The target is a bacterial 7,8-dihydroneopterin aldolase with the sequence: MDKLIIKGLRFHGLHGVFEQEKITGNLFEVDLAFTLSLQKAGETDDLTETVDYAKARSFVEEIIKSSPMNLIETISLKIGEALFHEFEPDLLEVKVRKLNPPMDGETEYSEVTMQWPR

The starting binder is a nanobody of 121 residues: EVQLVESGGGVVQPGGSLRLSCAASGFISDILNEYWYRQAAGIERELIARIFVTGDTEYVDSVKGRFTISRDNSENTMYLQMNSLRAEDTGLYYCAKLVFEAGSVEVEQIWGQGTLVTVSS

In silico complex, binder last:
Amino acid sequence: MDKLIIKGLRFHGLHGVFEQEKITGNLFEVDLAFTLSLQKAGETDDLTETVDYAKARSFVEEIIKSSPMNLIETISLKIGEALFHEFEPDLLEVKVRKLNPPMDGETEYSEVTMQWPR
Amino acid sequence: EVQLVESGGGVVQPGGSLRLSCAASGFISDILNEYWYRQAAGIERELIARIFVTGDTEYVDSVKGRFTISRDNSENTMYLQMNSLRAEDTGLYYCAKLVFEAGSVEVEQIWGQGTLVTVSS
């Protein structure tokens, strides 16, 4: 089964459990893996036969820039529900990372990986 | 409770134009995509145009170049400009929006009631 991977989508968002995070925000990084047949798109050279990564990116950006959420699990679920509905891949994997500042020194990021269908 | 209401349908001669509108009865947050569908008698409802959160648009081949989807975010209204109408464009036209369900991570597609377009030869 063919895959289309979009890796390293980074956006600033006001998400986290602490109130200061909802004010100053955090940097989030998202990886997407769509499993679907790419043969027809390759044969026709037709963007409508595949996942347009600019459109997938725009869904991720809109969700991360939306109202504050507490958990990256919630961010990942929203991203996956929207993308799975719109693009209807056979499988979708979403990874969401919350990147800590380097001066923190203890944790580089926390990451969830979630899969569709669910 | 938010409802979508289409307007602007009617009877028009071949070659004519109509402009459809889709208004929401209240505030809708977290809109991801907006769509126009049409349904001819005895046929399944088909997507004919969509506009993405970015403003990008897509059309099916049968309407490309003749129909234009647009939106006015300040009035919470979406439009379909239909030019060069043909008998085959006759049908019931629905607007739809993809949104997150309130208080949920799940998406839903909300629908209007439809507006009838008749292209009479």
């Amino acid at each position: 089964m063919d895959k289309l991977i979009i890796k390293g989508l980074r956006f600033h968002g006001l998400h986290g459990v602490f109130e200061q995070e909802k004010i100053t925000g955090n940097l989030f990084e998202v990886d997407l893996a769509f499993t679907l047949s790419l043969q027809k798109a390759g044969e026709t050279d037709d963007l409508t036969e595949t996942v347009d990564y600019a459109k997938a990116r725009s869904f991720v950006e809109e969700i991360i820039k939306s109202s504050p959420m507490n958990l990256i699990e919630t961010i990942s679920l929203k991203i996956g529900e929207a993308l799975f509905h719109e693009f209807e891949p056979d499988l979708l994997e979403v990874k969401v990372r919350k990147l800590n500042p380097p001066m923190d020194g203890e944790t580089e990021y926390s990451e969830v990986t979630m899969q569709w269908p669910r | 409770e938010v409802q979508l209401v289409e307007s602007g349908g009617g009877v028009v001669q071949p070659g004519g134009s109509l402009r459809l509108s889709c208004a929401a009865s209240g505030f809708i947050s977290d809109i991801l995509n907006e769509y126009w569908y049409r349904q001819a008698a005895g046929i399944e409802r088909e997507l004919i145009a969509r506009i993405f959160v970015t403003g990008d648009t897509e059309y099916v081949d049968s309407v490309k170049g003749r129909f234009t989807i647009s939106r006015d975010n300040s009035e919470n209204t979406m439009y379909l400009q239909m030019n060069s109408l043909r008998a085959e464009d006759t049908g019931l036209y629905y607007c739809a929006k993809l949104v997150f369900e309130a208080g949920s991570v799940e998406v839903e597609q909300i629908w209007g009631q439809g507006t009838l377009v008749t292209v009479s030869s």

The site is helical. On the target, the hydrophobic Phe59, Ile63, Leu77 and Ala82 lie among charged residues such as Lys55, Glu62, Lys78 and Glu86. The nanobody's CDR1 loop initially meets target Phe59 and Glu86, CDR2 mainly covers Lys55 to Glu62, and CDR3 reaches Ile63 and the stretch from Leu77 to His85. Numbering is sequential along each chain and follows no antibody scheme.

All structures and binding outcomes described here are computed, and none is measured. Each variant is made from, and compared with, the best design so far, called the parent sequence.

## Variant 1: positions 52 and 100

Arginine is put in place of Phe52, which rests on target Lys55 and Phe59, and tyrosine in place of Phe100, which rests on target Ile63 and Lys78. Predicted affinity is lower. No reliable pose emerges, so contacts cannot show which mutation is responsible.

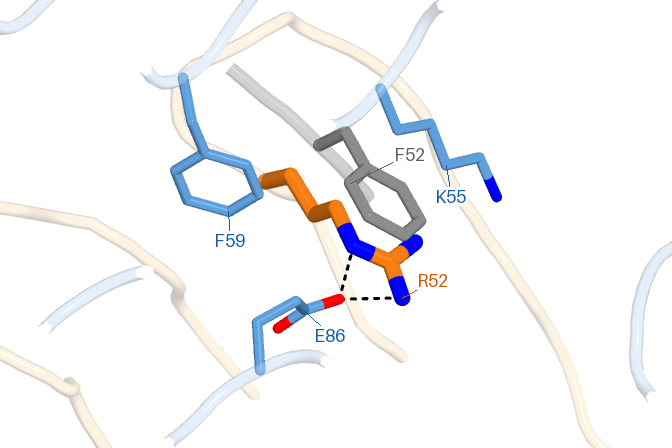
Arginine (orange) in place of Phe52 (gray), with target Lys55, Phe59 and Glu86 in blue. In every panel, a dashed line is a polar contact in that particular model; a bond that most other predictions lack is treated as absent in the text.

## Variant 2: positions 35, 100 and 105

Alanine replaces Tyr35, a hydrogen-bond partner of target Glu86; serine replaces Phe100, over target Ile63 and Lys78; and leucine replaces Val105, over target Leu77 and Lys78. The combination is computed to be unfavorable. The pose is uncertain, but removing two aromatic side chains is a plausible cost.

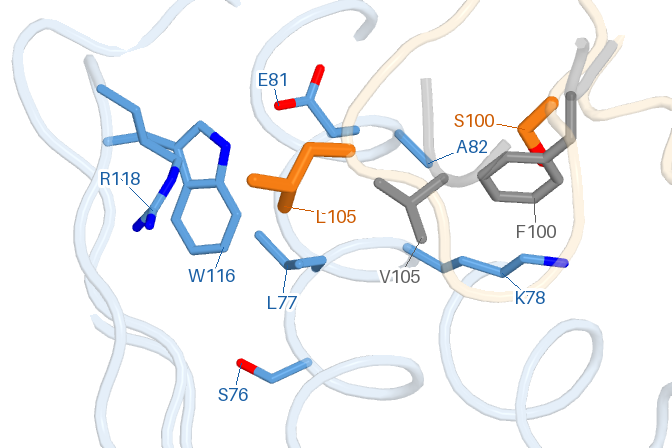
Leucine in place of Val105 and serine in place of Phe100, overlaid on the parent pose near target Leu77, Lys78, Glu81 and Ala82.

## Variant 3: position 58

Aspartate stands in place of binder Glu58, which touches target Lys55 but lies near the similarly charged target Asp52. Predicted affinity is higher, and this becomes the parent sequence. Asp58 forms a salt bridge with Lys55 and is no longer close to Asp52. Shortening the side chain by one methylene probably places the same charge better.

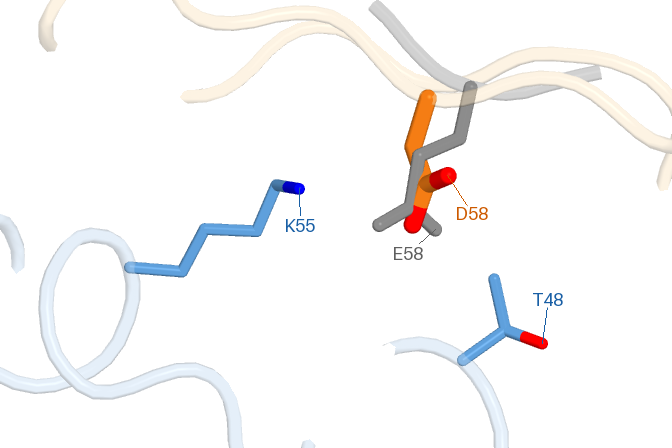
Aspartate in place of Glu58, beside target Thr48 and Lys55.

## Variant 4: positions 33 and 53

Leucine replaces both Asn33, which contacts target Phe59 and hydrogen-bonds to Glu86, and Val53, which lies against target Glu62. The modelled interaction gets much weaker. No dependable structure is available to explain this, although bulkier nonpolar groups may fit poorly beside these carboxylates.

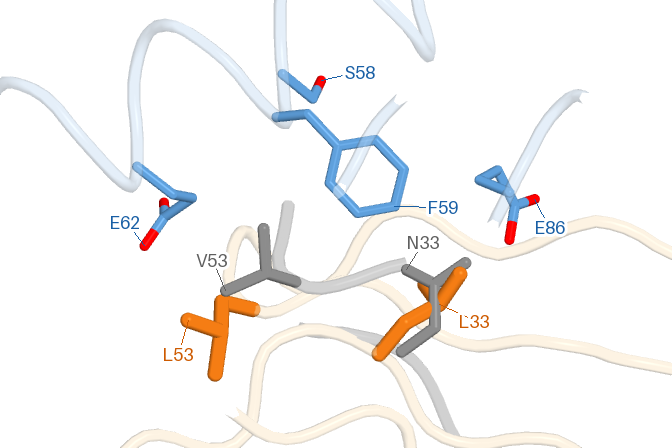
Leucines in place of Asn33 and Val53, with target Ser58, Phe59, Glu62 and Glu86.

## Variant 5: positions 53 and 54

This variant has asparagine in place of Val53 and leucine in place of Thr54, which touch target Glu62 and Ser58 respectively. The pair is predicted to stabilize the complex and is carried forward.

Both new residues make backbone hydrogen bonds with target Glu62, and Leu54 lies across Glu61, Glu62 and Lys65. Binder Leu32 gains target Ile63, and binder Phe52 and Asp56 gain target Ser58, while Asn33 and Tyr35 lose their bonds to target Glu86. Leucine can cover the aliphatic stems of charged side chains, which, with the new bonds, may outweigh those losses.

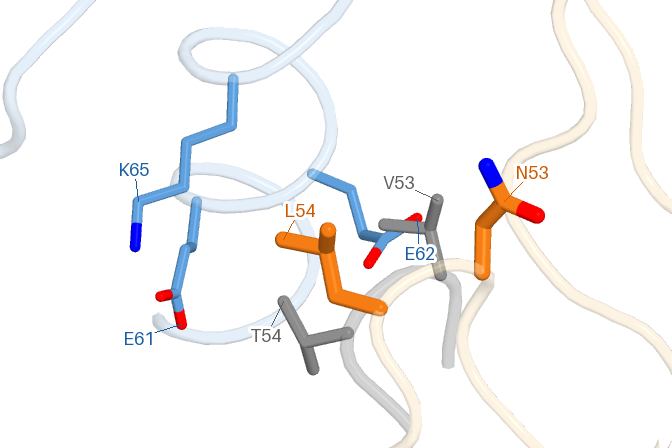
Asparagine in place of Val53 and leucine in place of Thr54 near target Glu61, Glu62 and Lys65, with the old binder overlaid on the new pose.

## Variant 6: position 100

Glutamate takes the place of Phe100, whose ring contacts target Ile63 and Lys78. Predicted affinity is far lower. The binder cannot be placed with confidence, but the result suggests that a charge complementary to Lys78 is no substitute for hydrophobic packing.

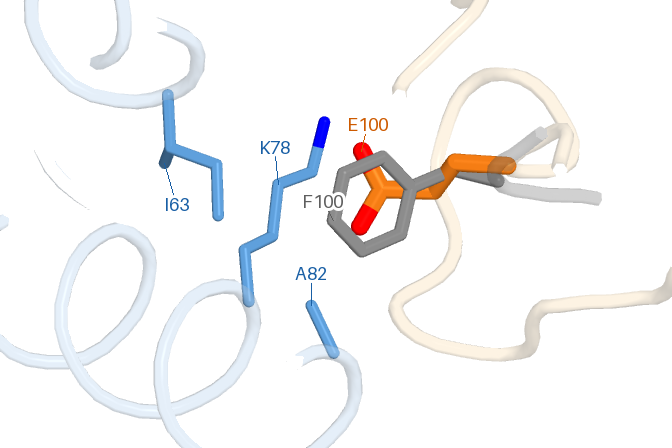
Glutamate in place of Phe100, overlaid on the parent pose beside target Ile63, Lys78 and Ala82.

## Variant 7: positions 50, 52 and 54

Glutamate replaces Arg50, which pairs with target Glu86; serine replaces Phe52, on target Ser58 and Phe59; and tyrosine replaces Leu54, on target Glu61, Glu62 and Lys65. Predicted affinity is about the same, and the parent sequence stays.

Glu50 bridges to target Lys55 but sits near Glu86, and Ser52 hardly reaches the target. Tyr54 covers target Ser58, Glu61 and Glu62 and hydrogen-bonds to the last. Gains and losses may cancel, so no mutation is shown to be individually neutral.

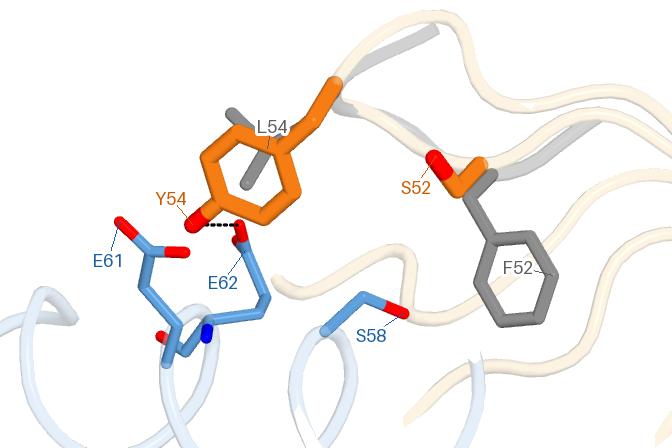
Tyrosine in place of Leu54 and serine in place of Phe52 near target Ser58, Glu61 and Glu62, with the old binder overlaid on the new pose.

## Variant 8: positions 54 and 56

Threonine returns in place of Leu54, which spans target Glu61, Glu62 and Lys65, and asparagine replaces Asp56, which hydrogen-bonds to target Ser58. The variant is inferior by the score. Thr54 only grazes Glu62, and Asn56 only grazes Ser58, so lost packing, the lost bond or both may be responsible.

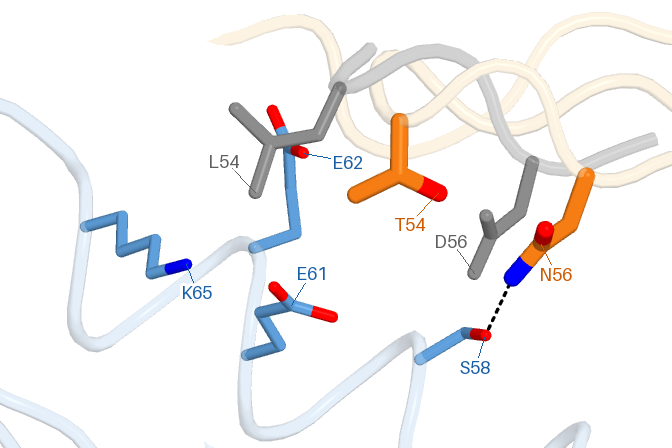
Threonine in place of Leu54 and asparagine in place of Asp56, with target Ser58, Glu61, Glu62 and Lys65.

## Variant 9: positions 105 and 107

In CDR3, glutamate replaces Val105, on target Leu77 and Lys78, and leucine replaces Val107, on target Glu81, Ala82 and His85. Together they are predicted to destabilize the complex. Glu105 keeps its neighbors and adds target Thr74, while Leu107 loses Ala82. A carboxylate held against Leu77 without a salt bridge may be costly to desolvate.

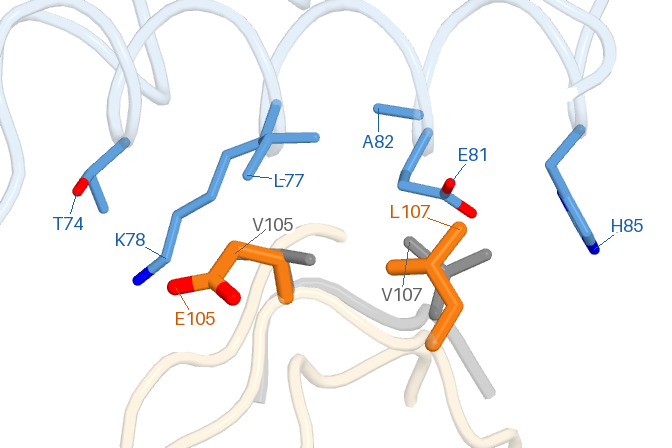
Glutamate in place of Val105 and leucine in place of Val107, with target Thr74, Leu77, Lys78, Glu81, Ala82 and His85.

## Variant 10: positions 32, 33 and 106

Isoleucine replaces Leu32, now on target Glu62 and Ile63; alanine replaces Asn33, on target Phe59; and serine replaces Glu106, which skims target Glu81. The modelled interaction gets stronger, and all three enter the parent sequence.

Ile32 settles on target Phe59, Ala33 and Ser106 make only marginal contact, and binder Tyr35 recovers its hydrogen bond to target Glu86. A better fit around Phe59 or less negative charge near Glu81 could explain the gain.

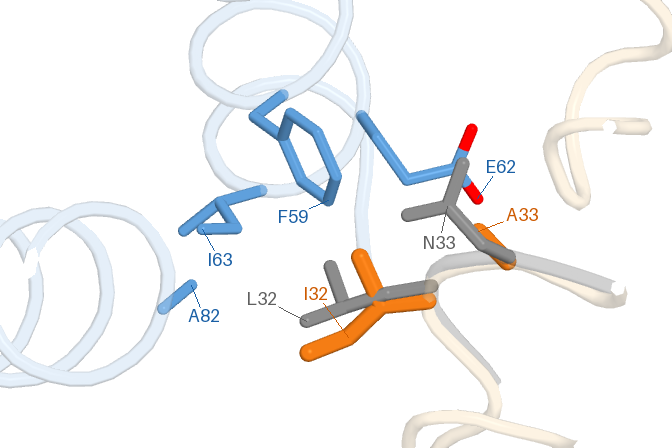
Isoleucine in place of Leu32 and alanine in place of Asn33, with target Phe59, Glu62, Ile63 and Ala82.

## Variant 11: position 107

Leucine in place of Val107, which touches target Glu81, Ala82 and His85, is now tested alone. The computed effect is roughly neutral, and valine is retained. Leu107 again misses Ala82, and some contacts elsewhere lapse. This tolerance points to Glu105 as the likelier liability in variant 9, although the parent sequences differ.

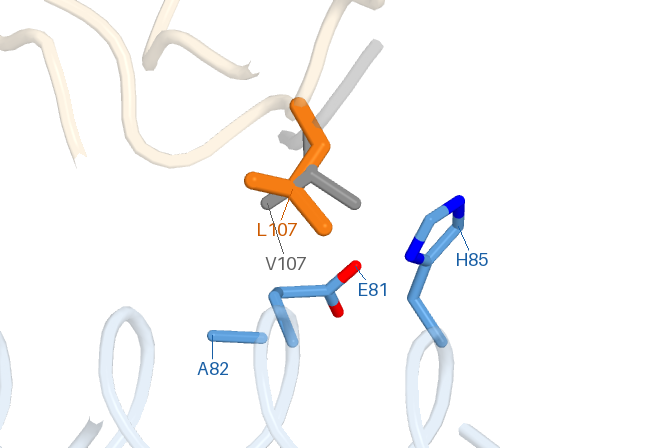
Leucine in place of Val107, beside target Glu81, Ala82 and His85.

## Variant 12: position 56

Asparagine replaces Asp56, which in this parent sequence lies near the like charge of target Glu61. Predicted affinity is essentially unchanged, so aspartate stays. The repulsion disappears, but so does the bridge from binder Asp58 to target Lys55. By inference, variant 8 suffers mainly from losing Leu54.

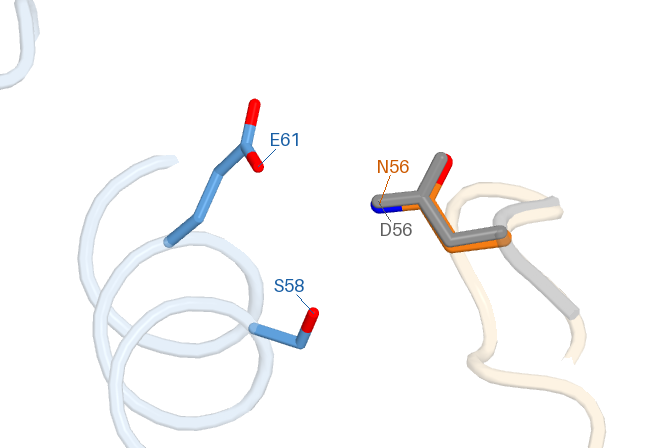
Asparagine in place of Asp56, beside target Ser58 and Glu61.

## Variant 13: positions 54 and 100

Tyrosine stands in place of Leu54, on target Glu61, Glu62 and Lys65, and alanine in place of Phe100, on target Ile63 and Lys78. The pair is computed to be unfavorable. Tyr54 preserves the leucine's contacts, whereas Ala100 no longer reaches Ile63, making the missing phenyl ring the more probable cause.

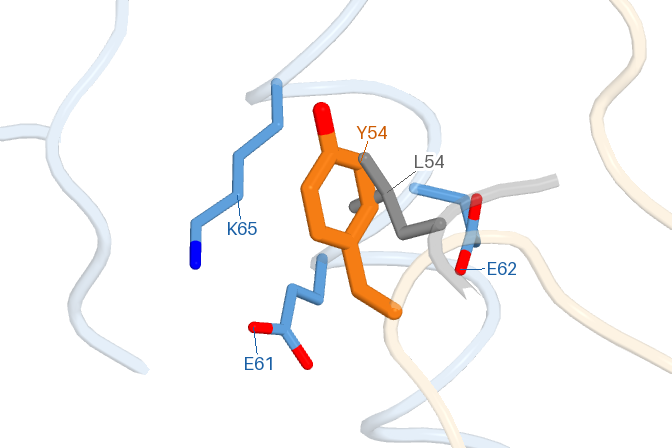
Tyrosine in place of Leu54, with target Glu61, Glu62 and Lys65.

## Variant 14: positions 31 and 50

Asparagine replaces Ile31, which just brushes target Glu62, and aspartate replaces Arg50, which bridges to target Glu86 but also abuts the positive Lys55. The modelled interaction is about as strong as before, and neither mutation is kept. Asn31 remains peripheral. Asp50 pairs with target Lys55 as binder Asp58 loses that bridge, so the two acids appear to compete for one partner.

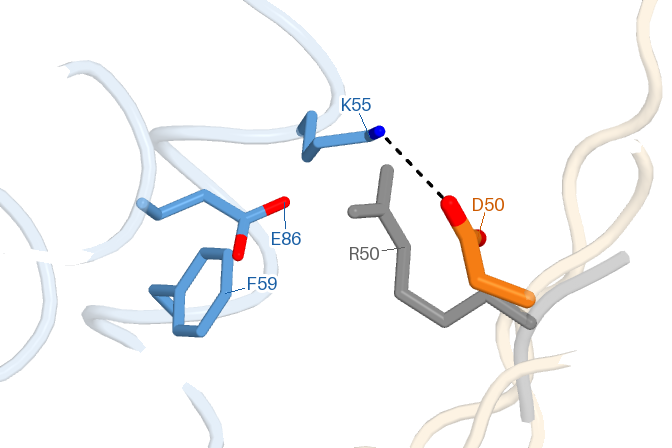
Aspartate in place of Arg50, with target Lys55, Phe59 and Glu86.

## Variant 15: positions 50, 100 and 109

Aspartate replaces both Arg50, beside target Lys55 and Glu86, and Phe100, on target Ile63 and Lys78, while tyrosine replaces Gln109, on target His85. Predicted affinity is much lower.

New polar contacts nevertheless form: Asp50 bridges to target Lys55, Asp100 engages target Lys78 and Ser66, and Tyr109 hydrogen-bonds to target His85 and Glu86. They apparently cannot repay the lost packing on Ile63 and the looser CDR2 contact with target Glu62 and Lys65.

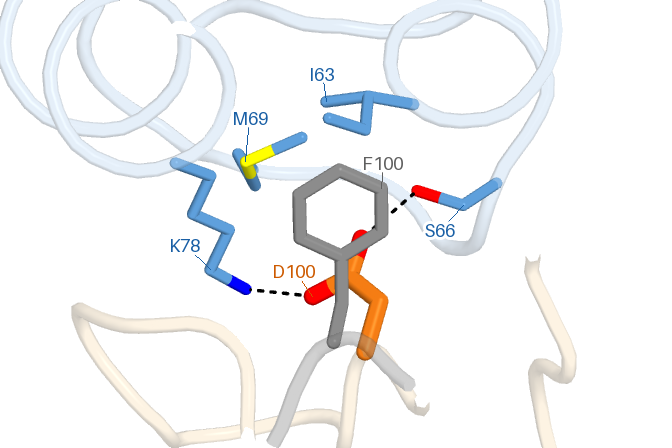
Aspartate in place of Phe100 near target Ile63, Ser66, Met69 and Lys78, with the old binder overlaid on the new pose.

## Variant 16: positions 99 and 109

Histidine replaces Val99, which has no persistent target contact, and lysine replaces Gln109, which lies on target His85. The variant is superior by the score and becomes the parent sequence.

Lys109 retains His85 and forms a salt bridge with target Glu86, which binder Arg50 gives up. Binder Ile32 also gains target Glu62. The lysine may be the better placed partner for Glu86, but an indirect contribution from His99, which makes no stable contact, cannot be excluded.

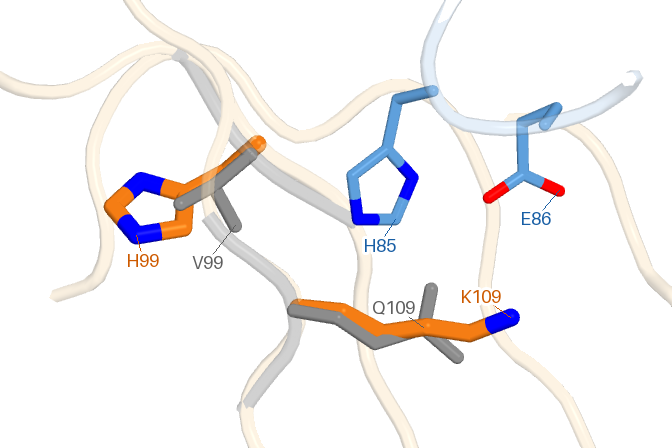
Lysine in place of Gln109 and histidine in place of Val99, with target His85 and Glu86.

## Variant 17: position 52

Threonine is put in place of Phe52, which now covers target Ser58, Phe59 and Glu62. This is predicted to destabilize the complex greatly. Thr52 touches and hydrogen-bonds to Glu62 alone, and binder Asp56 and Asp58 lose their bonds to target Ser58 and Lys55. The ring probably both packs and positions CDR2; the tolerance of serine in variant 7 may depend on its accompanying mutations.

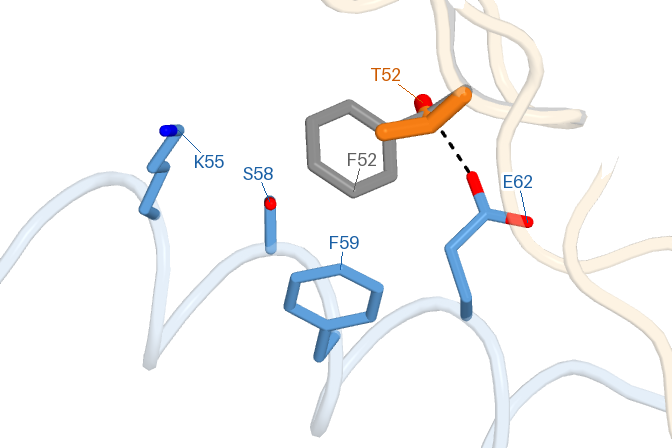
Threonine in place of Phe52, with target Lys55, Ser58, Phe59 and Glu62.

## Variant 18: positions 52 and 100

Leucine replaces Phe52, on target Ser58, Phe59 and Glu62, and glycine replaces Phe100, on target Ile63 and Lys78. The modelled interaction gets far weaker. With no trustworthy pose, the loss of both rings is a likely explanation that contacts cannot confirm.

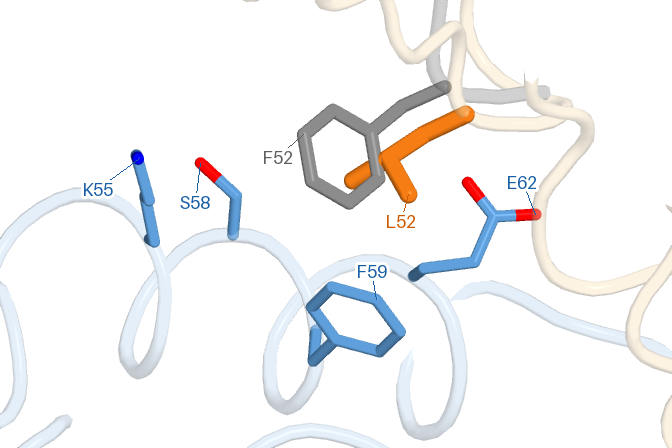
Leucine in place of Phe52, with target Lys55, Ser58, Phe59 and Glu62.

## Variant 19: position 100

Threonine stands in place of Phe100, the partner of target Ile63 and Lys78. Predicted affinity is lower. Thr100 keeps only Lys78, and although binder Arg50 regains its bridge to target Glu86, this apparently does not offset the loss at Ile63.

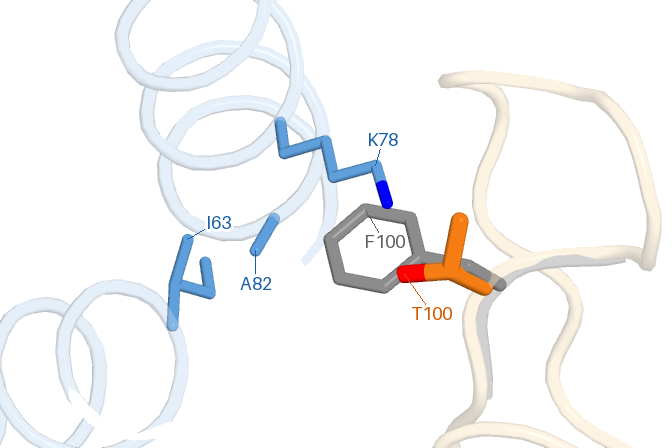
Threonine in place of Phe100, beside target Ile63, Lys78 and Ala82.

## The resulting design and its interface

The best design overall is variant 16: EVQLVESGGGVVQPGGSLRLSCAASGFISDIIAEYWYRQAAGIERELIARIFNLGDTDYVDSVKGRFTISRDNSENTMYLQMNSLRAEDTGLYYCAKLHFEAGSVSVEKIWGQGTLVTVSS

It differs from the start by Ile32, Ala33, Asn53, Leu54, Asp58, His99, Ser106 and Lys109. Its predicted affinity is far higher, and its interface is modelled with confidence.

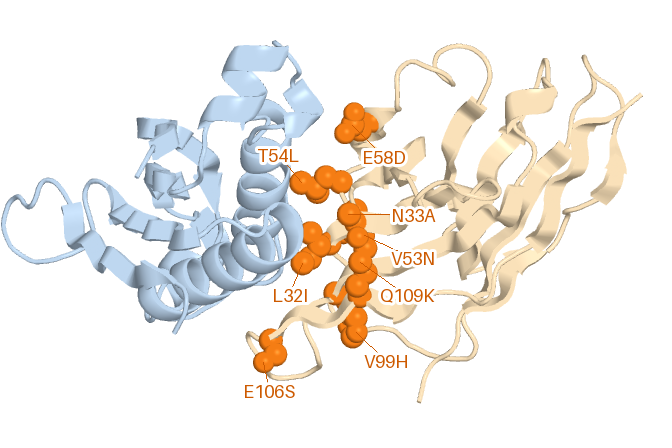
The final complex, with the target pale blue, the binder pale orange and the side chains that differ from the start as orange spheres.

The predictions favor a hydrophobic center built on two binder phenylalanines: Phe100 on target Ile63 and Lys78, and Phe52 on target Ser58, Phe59 and Glu62. Every variant lacking Phe100 fares worse, and Phe52 is replaced without cost only alongside other CDR2 mutations. Aliphatic side chains extend this center, with Ile32 on target Phe59, and Val105 and Val107 along the target's Leu77 to His85 stretch. Position 54 appears to need a large side chain, leucine or possibly tyrosine, across target Glu61 and Glu62, supported by backbone hydrogen bonds at positions 53 and 54.

Around this center, the predictions favor well placed complementary groups: a short acid at binder position 58 for target Lys55, and lysine at 109, introduced together with His99, for target Glu86, which also hydrogen-bonds to binder Tyr35. Asparagine at 56 and leucine at 107 are tolerated without benefit. The predictions disfavor small or acidic residues at 100, threonine at 52, leucines at 33 and 53 together, and probably an acid at 105. In these models, added salt bridges and hydrogen bonds accompany an improvement only when the aromatic packing is preserved.